User: Here are a bacterial leucine-rich repeat domain-containing protein and a nanobody designed against it.

Target: MIKLRNNRISKILGLSKLKDLATLTLSDNEISKIEGLGALTNLKSLVLDGNKITKIEGLGNLSNLNKLQLNNNNITEIKGLENSTELKILTLGGNPINPNLIEKLGGLDDKGYAYDPQKFVNYCR

Starting binder: QVQLVESGGGLVQAGGSLRLSCAASGSLSGFYVMGWYRQAPGKQRELVAAISRNGNTNYADSVKGRFTLSRDNAKNTVYLQMNSLKPEDTAVYYCNVYQGRNYWGQGTQVTVSS

Here is the predicted structure of the unmutated complex.
Amino acid sequence: MIKLRNNRISKILGLSKLKDLATLTLSDNEISKIEGLGALTNLKSLVLDGNKITKIEGLGNLSNLNKLQLNNNNITEIKGLENSTELKILTLGGNPINPNLIEKLGGLDDKGYAYDPQKFVNYCR
Amino acid sequence: QVQLVESGGGLVQAGGSLRLSCAASGSLSGFYVMGWYRQAPGKQRELVAAISRNGNTNYADSVKGRFTLSRDNAKNTVYLQMNSLKPEDTAVYYCNVYQGRNYWGQGTQVTVSS
């Protein structure tokens, strides 16, 4: 498990050798791009709340991902989740996404949790 | 249980400026998003700008560089500063809050004459 909350990190670097890593928490940093995670194929939990992420991307090798938290970023489109077939927890609250699309995909609760994360995954296919 | 009070629309000549405001009240979480949408006659409603509670913004390409969305968190109010207005900006502008569902304002007319 790695937790690096509130550290002004702008890029995800130096994690490629941690292939057994199950949990990565990078809340409240300055990350604008999801990258550098491709080797972490055992990752189950990724928390990126409170960053500056604009696109959901770079998750293609993370097929074991069970939890993805993306509250309070700059995401505008629902893309990049097509391989997250094990996803059970997804947050997207506080992102400037078209609210009509959010409601079409089952909605988010008032804390940003998707009621049905797999609807978001299936939309990306 | 969210109420939206819009103001600031009107008639303006091309090249002019308007400032829209929208105050949200009621049961607001830490995860709501506020924004502005617009609908011109015969067109679908489109996103103009959205802002998260933390101040992160998203602008439609057609308004980038001309419109600025800002917020006052103490008042749960957003402001849309619209500069260099063009006739194609003519539309009804709707304030929006998303928090568990959509909440919409009544709409305010913006008319830009040539």
């Amino acid at each position: 498990m790695i937790k690096l909350r509130n550290n002004r990190i702008s890029k995800i670097l130096g994690l490629s050798k941690l292939k057994d890593l199950a949990t990565l928490t990078l809340s409240d940093n300055e990350i604008s791009k999801i990258e550098g995670l491709g080797a972490l194929t055992n990752l189950k939990s990724l928390v990126l709340d409170g960053n500056k992420i604009t696109k959901i991307e770079g998750l293609g090798n993370l097929s074991n991902l069970n939890k993805l938290q993306l509250n309070n970023n700059n995401i505008t489109e629902i893309k990049g989740l097509e391989n997250s077939t094990e996803l059970k927890i997804l947050t997207l609250g506080g992102n400037p996404i078209n609210p009509n699309l959010i409601e079409k995909l089952g909605g988010l609760d008032d804390k940003g949790y998707a009621y049905d994360p797999q609807k978001f995954v299936n939309y990306c296919r | 249980q969210v109420q939206l009070v819009e103001s600031g629309g009107g008639l303006v000549q091309a090249g002019g400026s308007l400032r829209l405001s929208c105050a949200a009240s009621g049961s607001l979480s830490g995860f709501y998003v506020m924004g502005w949408y617009r609908q011109a006659p015969g067109k679908q409603r489109e996103l103009v700008a959205a802002i998260s509670r933390n101040g992160n913004t998203n602008y439609a390409d057609s308004v980038k560089g001309r419109f600025t969305l800002s917020r006052d968190n103490a008042k749960n109010t957003v402001y849309l500063q619209m500069n260099s207005l063009k006739p194609e900006d003519t539309a009804v502008y709707y304030c929006n809050v998303y928090q568990g569902r959509n909440y919409w304002g009544q709409g305010t007319q913006v008319t830009v004459s040539s």

Where do they meet?

Reply: The site spans target loops around Asn71 to Thr76, Gly93 to Asn98 and Gly107 to Gly112, plus the helical residues Pro99, Asn100, Ile102 and Glu103. Numbering runs sequentially along each chain, with no antibody scheme. Every structure and binding effect described here is computed, not measured.

User: Each candidate alters the binder of the best design so far. What happens with S29D in CDR1 and N58D in CDR2?

Reply: Predicted affinity falls sharply. In the starting binder, Ser29 hydrogen-bonds to the backbone of target Asp110, while Asn58 rests against target Thr76 and Pro96 and bonds to the proline's backbone. The candidate has no reliable pose, but aspartate lacks the donor groups these bonds probably need.

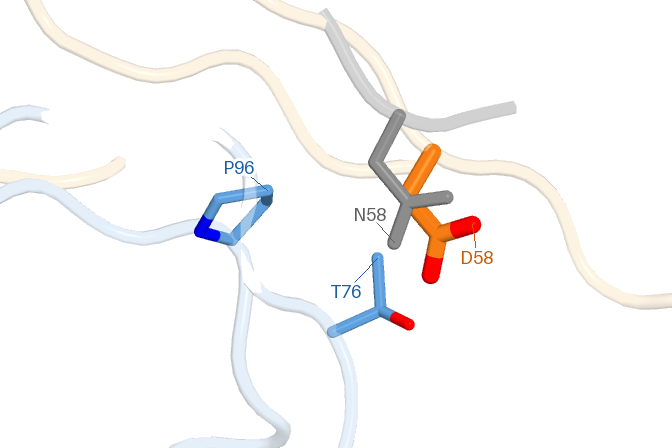
N58D near target Thr76 and Pro96, with the old side chain gray, the new one orange and target residues blue. Here and below, any dashes link polar atoms that lie close in one sampled model; the text follows the consensus of the predictions, so the two can differ.

User: And V33L in CDR1, together with N58D?

Reply: The pair is computed to be unfavorable. Binder Val33 originally lies against target Gly94 and Asn95, and the new placement is uncertain. Both candidates so far carry N58D, which casts suspicion on it without isolating it.

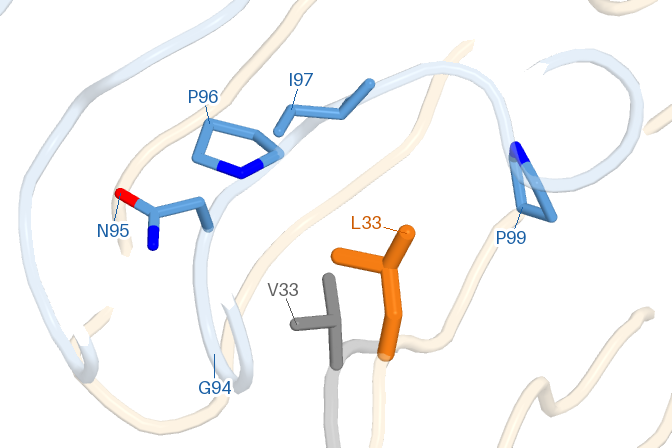
V33L beside target Gly94, Asn95 and Pro96.

User: What about G30D in CDR1 with Y98R in CDR3?

Reply: Predicted binding is much weaker. Binder Gly30 only grazes target Asn72, but binder Tyr98 nestles among target Pro99, Ile102, Glu103 and Leu108, hydrogen-bonding to Glu103 and the Leu108 backbone. No dependable pose emerges, though losing that ring is a plausible cost.

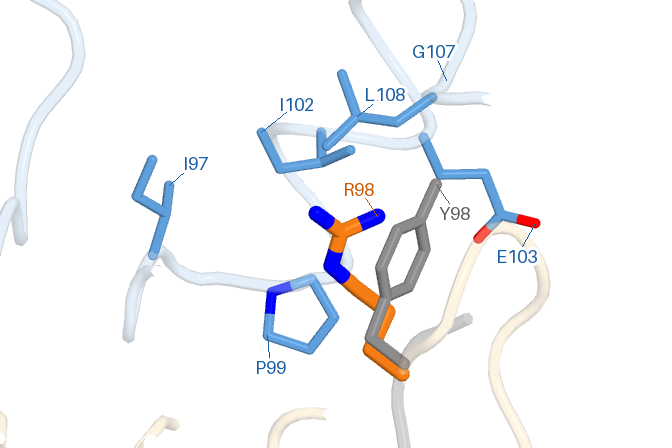
Y98R among target Pro99, Ile102, Glu103 and Leu108.

User: How do F31W in CDR1 and Y98V fare?

Reply: The modelled interface deteriorates badly. Binder Phe31 starts against target Asn71 and Lys111, with a backbone-to-backbone bond to Gly94. The new contacts are unclear, but tryptophan needs more room, and valine has neither tyrosine's reach nor its hydroxyl.

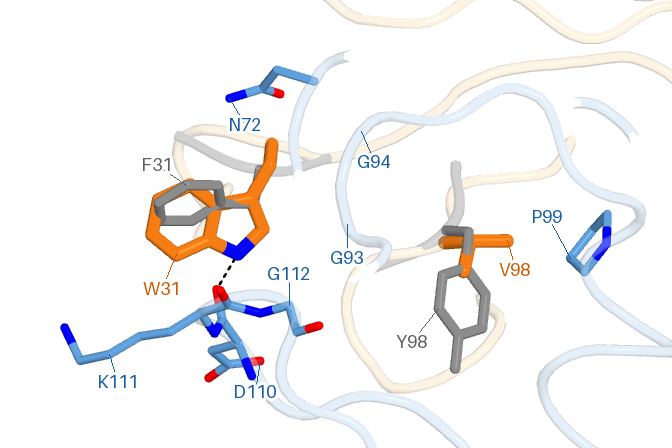
F31W and Y98V with target Gly94, Pro99 and Lys111.

User: What do S52N and N56A do in CDR2?

Reply: Predicted affinity rises greatly, making this the best design so far. Binder Ser52 scarcely reaches target Gly94. Asn52 hydrogen-bonds to target Asn74 and the backbones of Asn73 and Gly94, and leans on Pro96. Binder Ala56 touches target Asn74 as Asn56 did. The new amide, able to donate and accept bonds, looks the likelier contributor, although the substitutions come together.

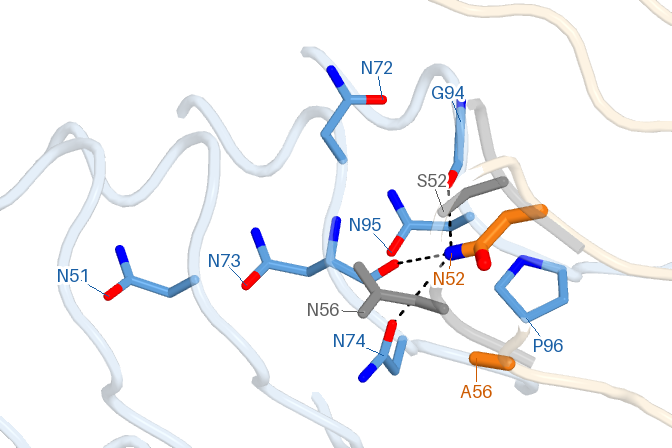
S52N and N56A near target Asn73, Asn74, Gly94 and Pro96.

User: With those carried forward, what about N52R and N58L?

Reply: These are computed to be highly unfavorable. Both replace binder amides that bond to the target's backbone. The pose is unresolved, but arginine may be too long for the space, and leucine's side chain cannot hydrogen-bond.

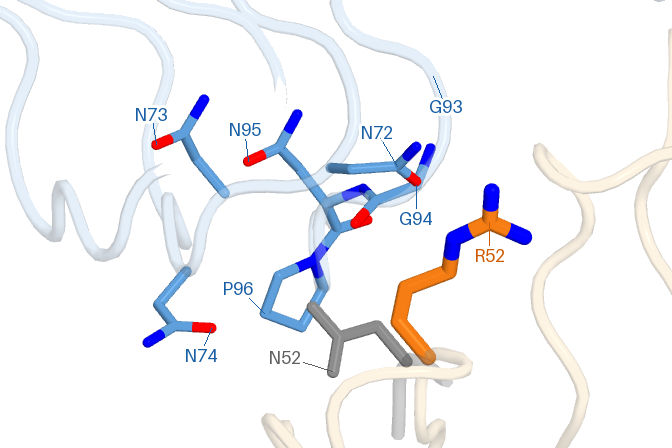
N52R beside target Asn73, Asn74 and Gly94.

User: And G30D with N52H?

Reply: Predicted binding is far weaker, with no trustworthy pose. Histidine's ring may not reproduce the bonding geometry of binder Asn52, and Asp30 adds charge and bulk where the binder had a glycine. Either could be responsible.

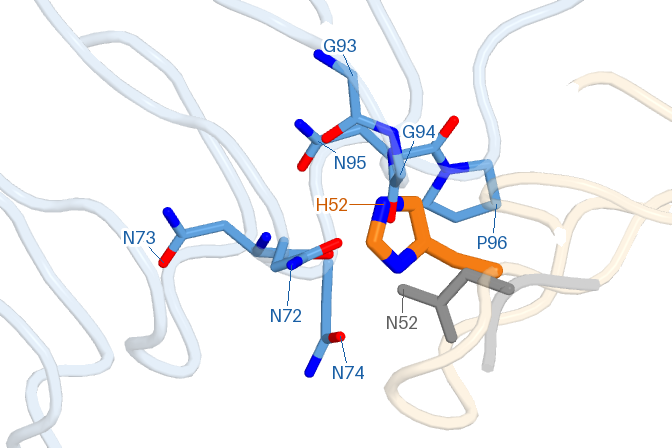
N52H laid onto the earlier design's pose, near target Asn73, Asn74 and Gly94.

User: What comes of F31W and V33T?

Reply: Predicted affinity falls. Binder Trp31 keeps the Gly94 backbone bond but trades target Asn71 and Asn72 for Asp110 and Gly112. It bonds to the Asp110 backbone, while binder Ser29 loses its bond there. Binder Thr33 still touches target Gly94. The shifted ring or the more polar threonine may fit less well.

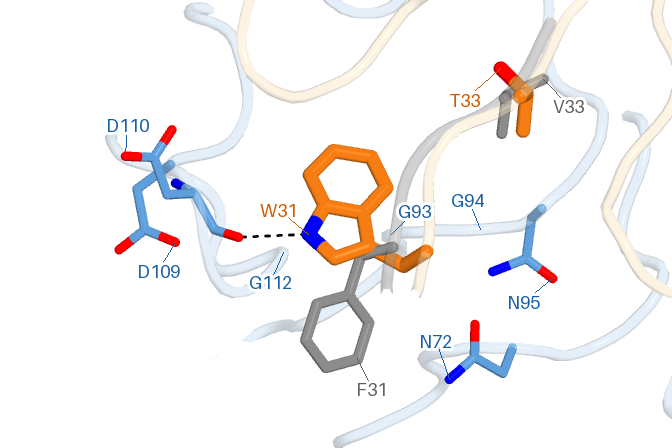
F31W and V33T around target Gly93, Gly94 and Asp110.

User: How about F31S with N52S?

Reply: The modelled interface deteriorates. Binder Ser31 retains target Gly93 and the Gly94 bond but loses Asn71, Asn72 and Lys111. Binder Ser52 makes none of the asparagine's hydrogen bonds. Both serines seem too short to reach these partners.

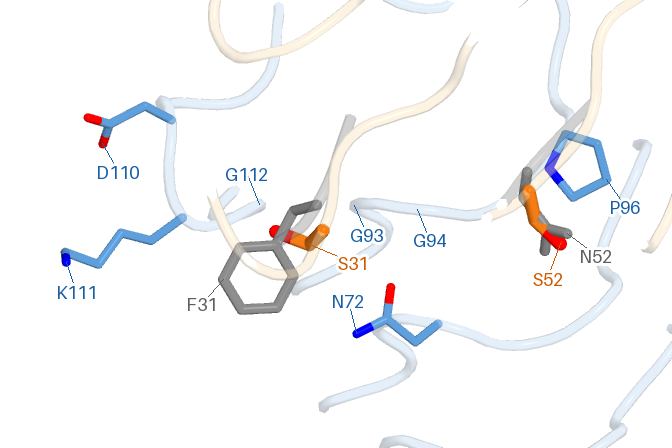
F31S and N52S near target Gly94, Pro96 and Lys111.

User: What about A56K and T57Q, both in CDR2?

Reply: Predicted affinity falls steeply. Binder Lys56 adds target Pro96 to the existing Asn74 contact, Gln57 remains peripheral like the threonine, and Ser29 loses its bond to target Asp110. These modest changes do not explain so large a drop.

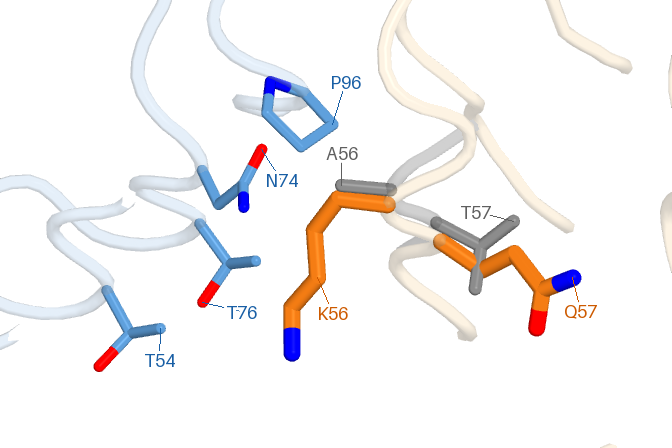
A56K and T57Q beside target Asn74, Thr76 and Pro96.

User: And Y98V with G100L in CDR3?

Reply: The combination is computed to be very unfavorable and cannot be placed reliably. Besides removing the binder's tyrosine, it puts leucine where binder Gly100 skims target Glu103 and Leu108 to Asp110, possibly crowding that loop.

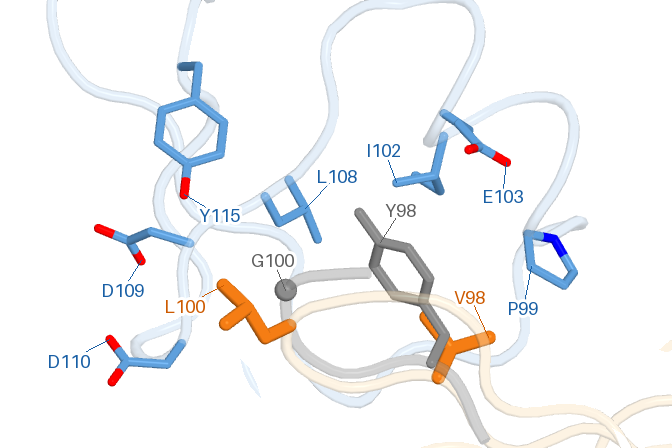
Y98V and G100L near target Pro99, Glu103, Leu108 and Asp110.

User: What happens with F31L and, in CDR3, N102L?

Reply: Predicted binding is stronger, and this becomes the best design so far. Binder Leu31 keeps phenylalanine's contacts except target Asn72. Binder Leu102 settles onto target Pro99, which asparagine only brushed, a natural pairing of nonpolar surfaces. Binder Asn58 gains a bond to the target's Thr76 backbone, while Ser29 loses its Asp110 bond. Neither substitution can take sole credit.

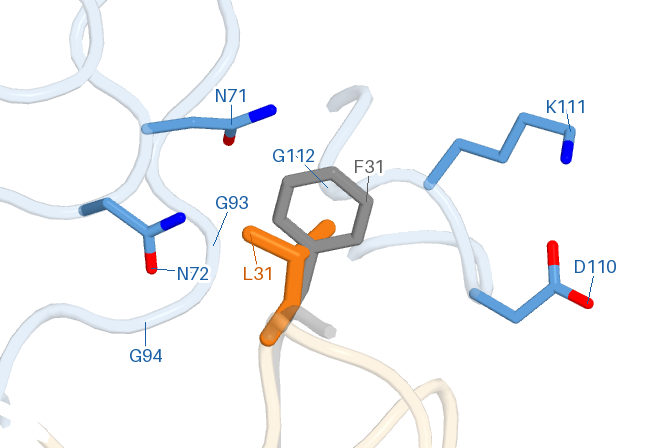
F31L among target Asn71, Gly93, Gly94 and Lys111.

User: From there, what do N52Q and L102F do?

Reply: The modelled interface deteriorates severely, leaving no credible pose. Glutamine's extra carbon may carry the amide past the partners of binder Asn52, or phenylalanine may sit poorly on target Pro99.

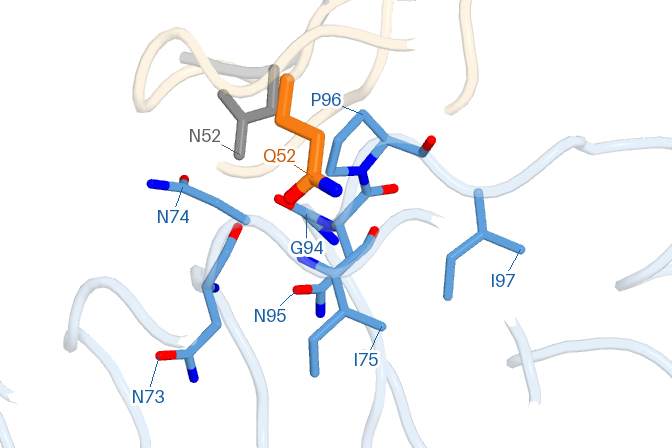
N52Q laid onto the earlier design's pose, near target Asn73, Asn74 and Gly94.

User: And V33I with N96I in CDR3?

Reply: Predicted affinity rises, so both join the best design so far. As before, binder position 33 contacts target Gly94, and binder position 96 hardly reaches target Pro99. Binder Tyr98 even loses its bond to the target's Leu108 backbone. Added nonpolar bulk might help, but the contacts do not explain the gain.

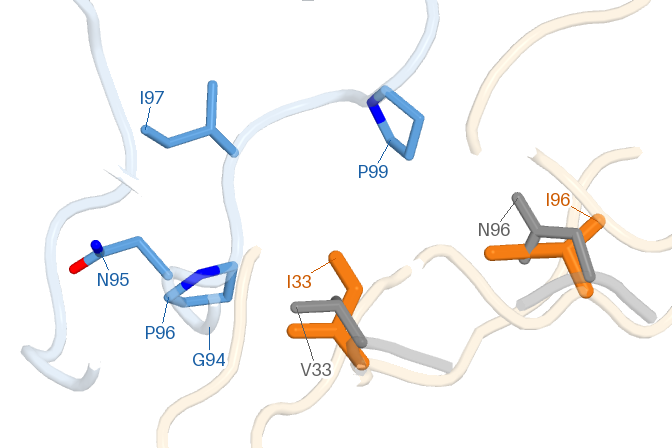
V33I and N96I near target Gly94 and Pro99.

User: What about L31D with N54S in CDR2?

Reply: Predicted binding is weaker. Binder Asp31 bonds to target Asn72 but gives up Asn71, Gly93, Lys111 and the Gly94 backbone bond. Binder Ser54 loses the asparagine's bond to target Asn74. Those losses apparently outweigh binder Ile33 reaching target Asn95 and Tyr98 regaining its Leu108 bond.

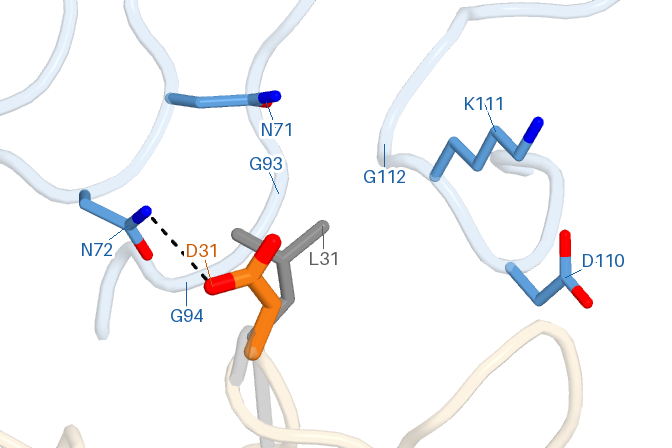
L31D near target Asn71, Asn72, Gly94 and Lys111.

User: How do N58S and Y98R fare?

Reply: Predicted affinity falls a long way. Binder Ser58 still touches target Thr76 but loses the backbone bonds to Thr76 and Pro96. Binder Arg98 lies on target Pro99 and Ile102 yet misses Glu103, despite their opposite charges. A new bond from the binder's framework residue Tyr37 to target Asn100 does not appear to compensate.

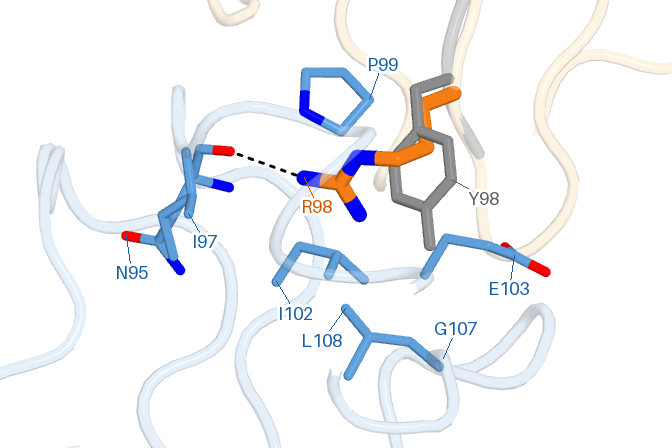
Y98R beside target Pro99, Ile102 and Glu103.

User: And T57Q with Y98M?

Reply: This pairing is computed to be unfavorable. Binder Gln57, like threonine, just brushes target Thr76, and binder Tyr37 again bonds to target Asn100. Binder Met98 covers target Pro99 and Ile102 but loses Glu103, suggesting that nonpolar contact alone cannot replace tyrosine.

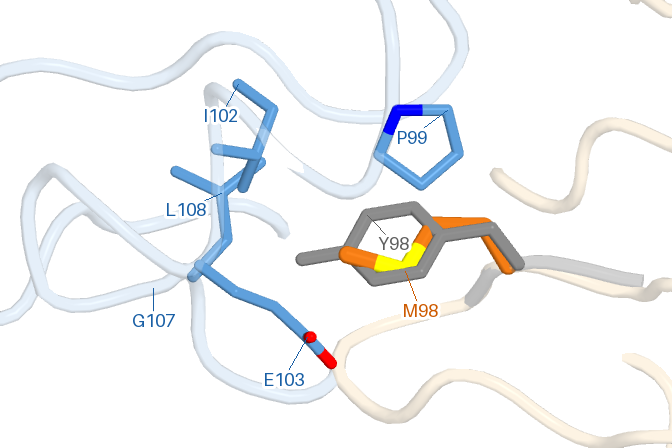
Y98M beside target Pro99, Ile102 and Glu103.

User: What comes of G30N and L31E?

Reply: Predicted affinity is essentially unchanged, so the best design so far stands. Binder Glu31 preserves leucine's contacts, perhaps because it has more reach than aspartate. Binder Asn30 bonds through its backbone to target Asn72, and Ser29 regains its Asp110 bond. Binder Tyr37 swaps bonds to target Asn98 and the Asn100 backbone for one to the Asn100 side chain.

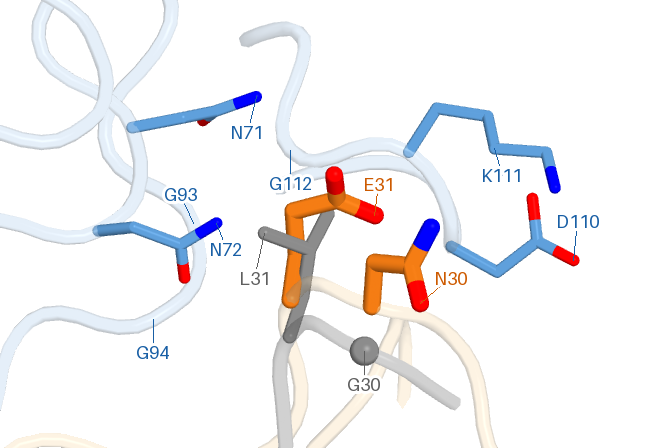
L31E and G30N near target Asn71, Asn72 and Lys111.

User: Which design is best overall?

Reply: The one carrying F31L, V33I, S52N, N56A, N96I and N102L. Its predicted binding is far stronger than the start's, and its interface is modelled with confidence.

Final binder: QVQLVESGGGLVQAGGSLRLSCAASGSLSGLYIMGWYRQAPGKQRELVAAINRNGATNYADSVKGRFTLSRDNAKNTVYLQMNSLKPEDTAVYYCIVYQGRLYWGQGTQVTVSS

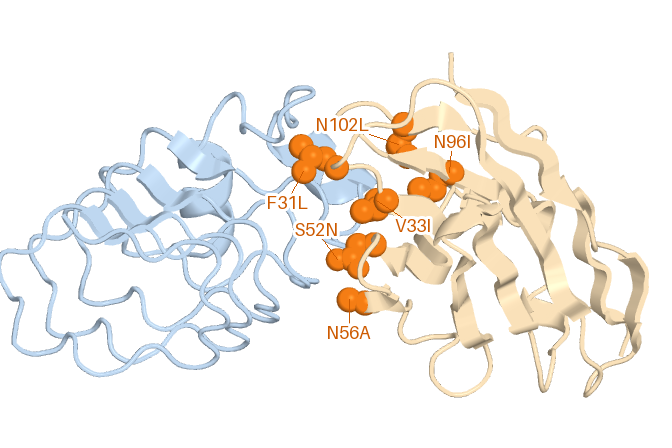
The final complex, with the target pale blue, the binder pale orange and side chains that differ from the start as orange spheres.

User: What does this target want from a binder?

Reply: The predictions favor compact amides facing its loops: binder Asn52 bonding to target Asn73, Asn74 and Gly94, Asn54 to target Asn74, and Asn58 to the target's Thr76 and Pro96 backbone. Around target Pro99 they favor aromatic and nonpolar side chains: binder Tyr37, Leu102 and especially Tyr98, whose hydroxyl can reach target Glu103. Binder position 31 suits a medium-length side chain such as leucine, spanning target Asn71 and Lys111 while its backbone bonds to Gly94. Isoleucines at binder 33 and 96 and alanine at 56 accompany predicted gains, for less clear reasons.

The predictions argue against replacing binder Asn52, Asn58 or Tyr98, against serine, aspartate or tryptophan at 31, and against aspartate at 29 or 30. Since every candidate changes two residues, each single-position preference remains an inference.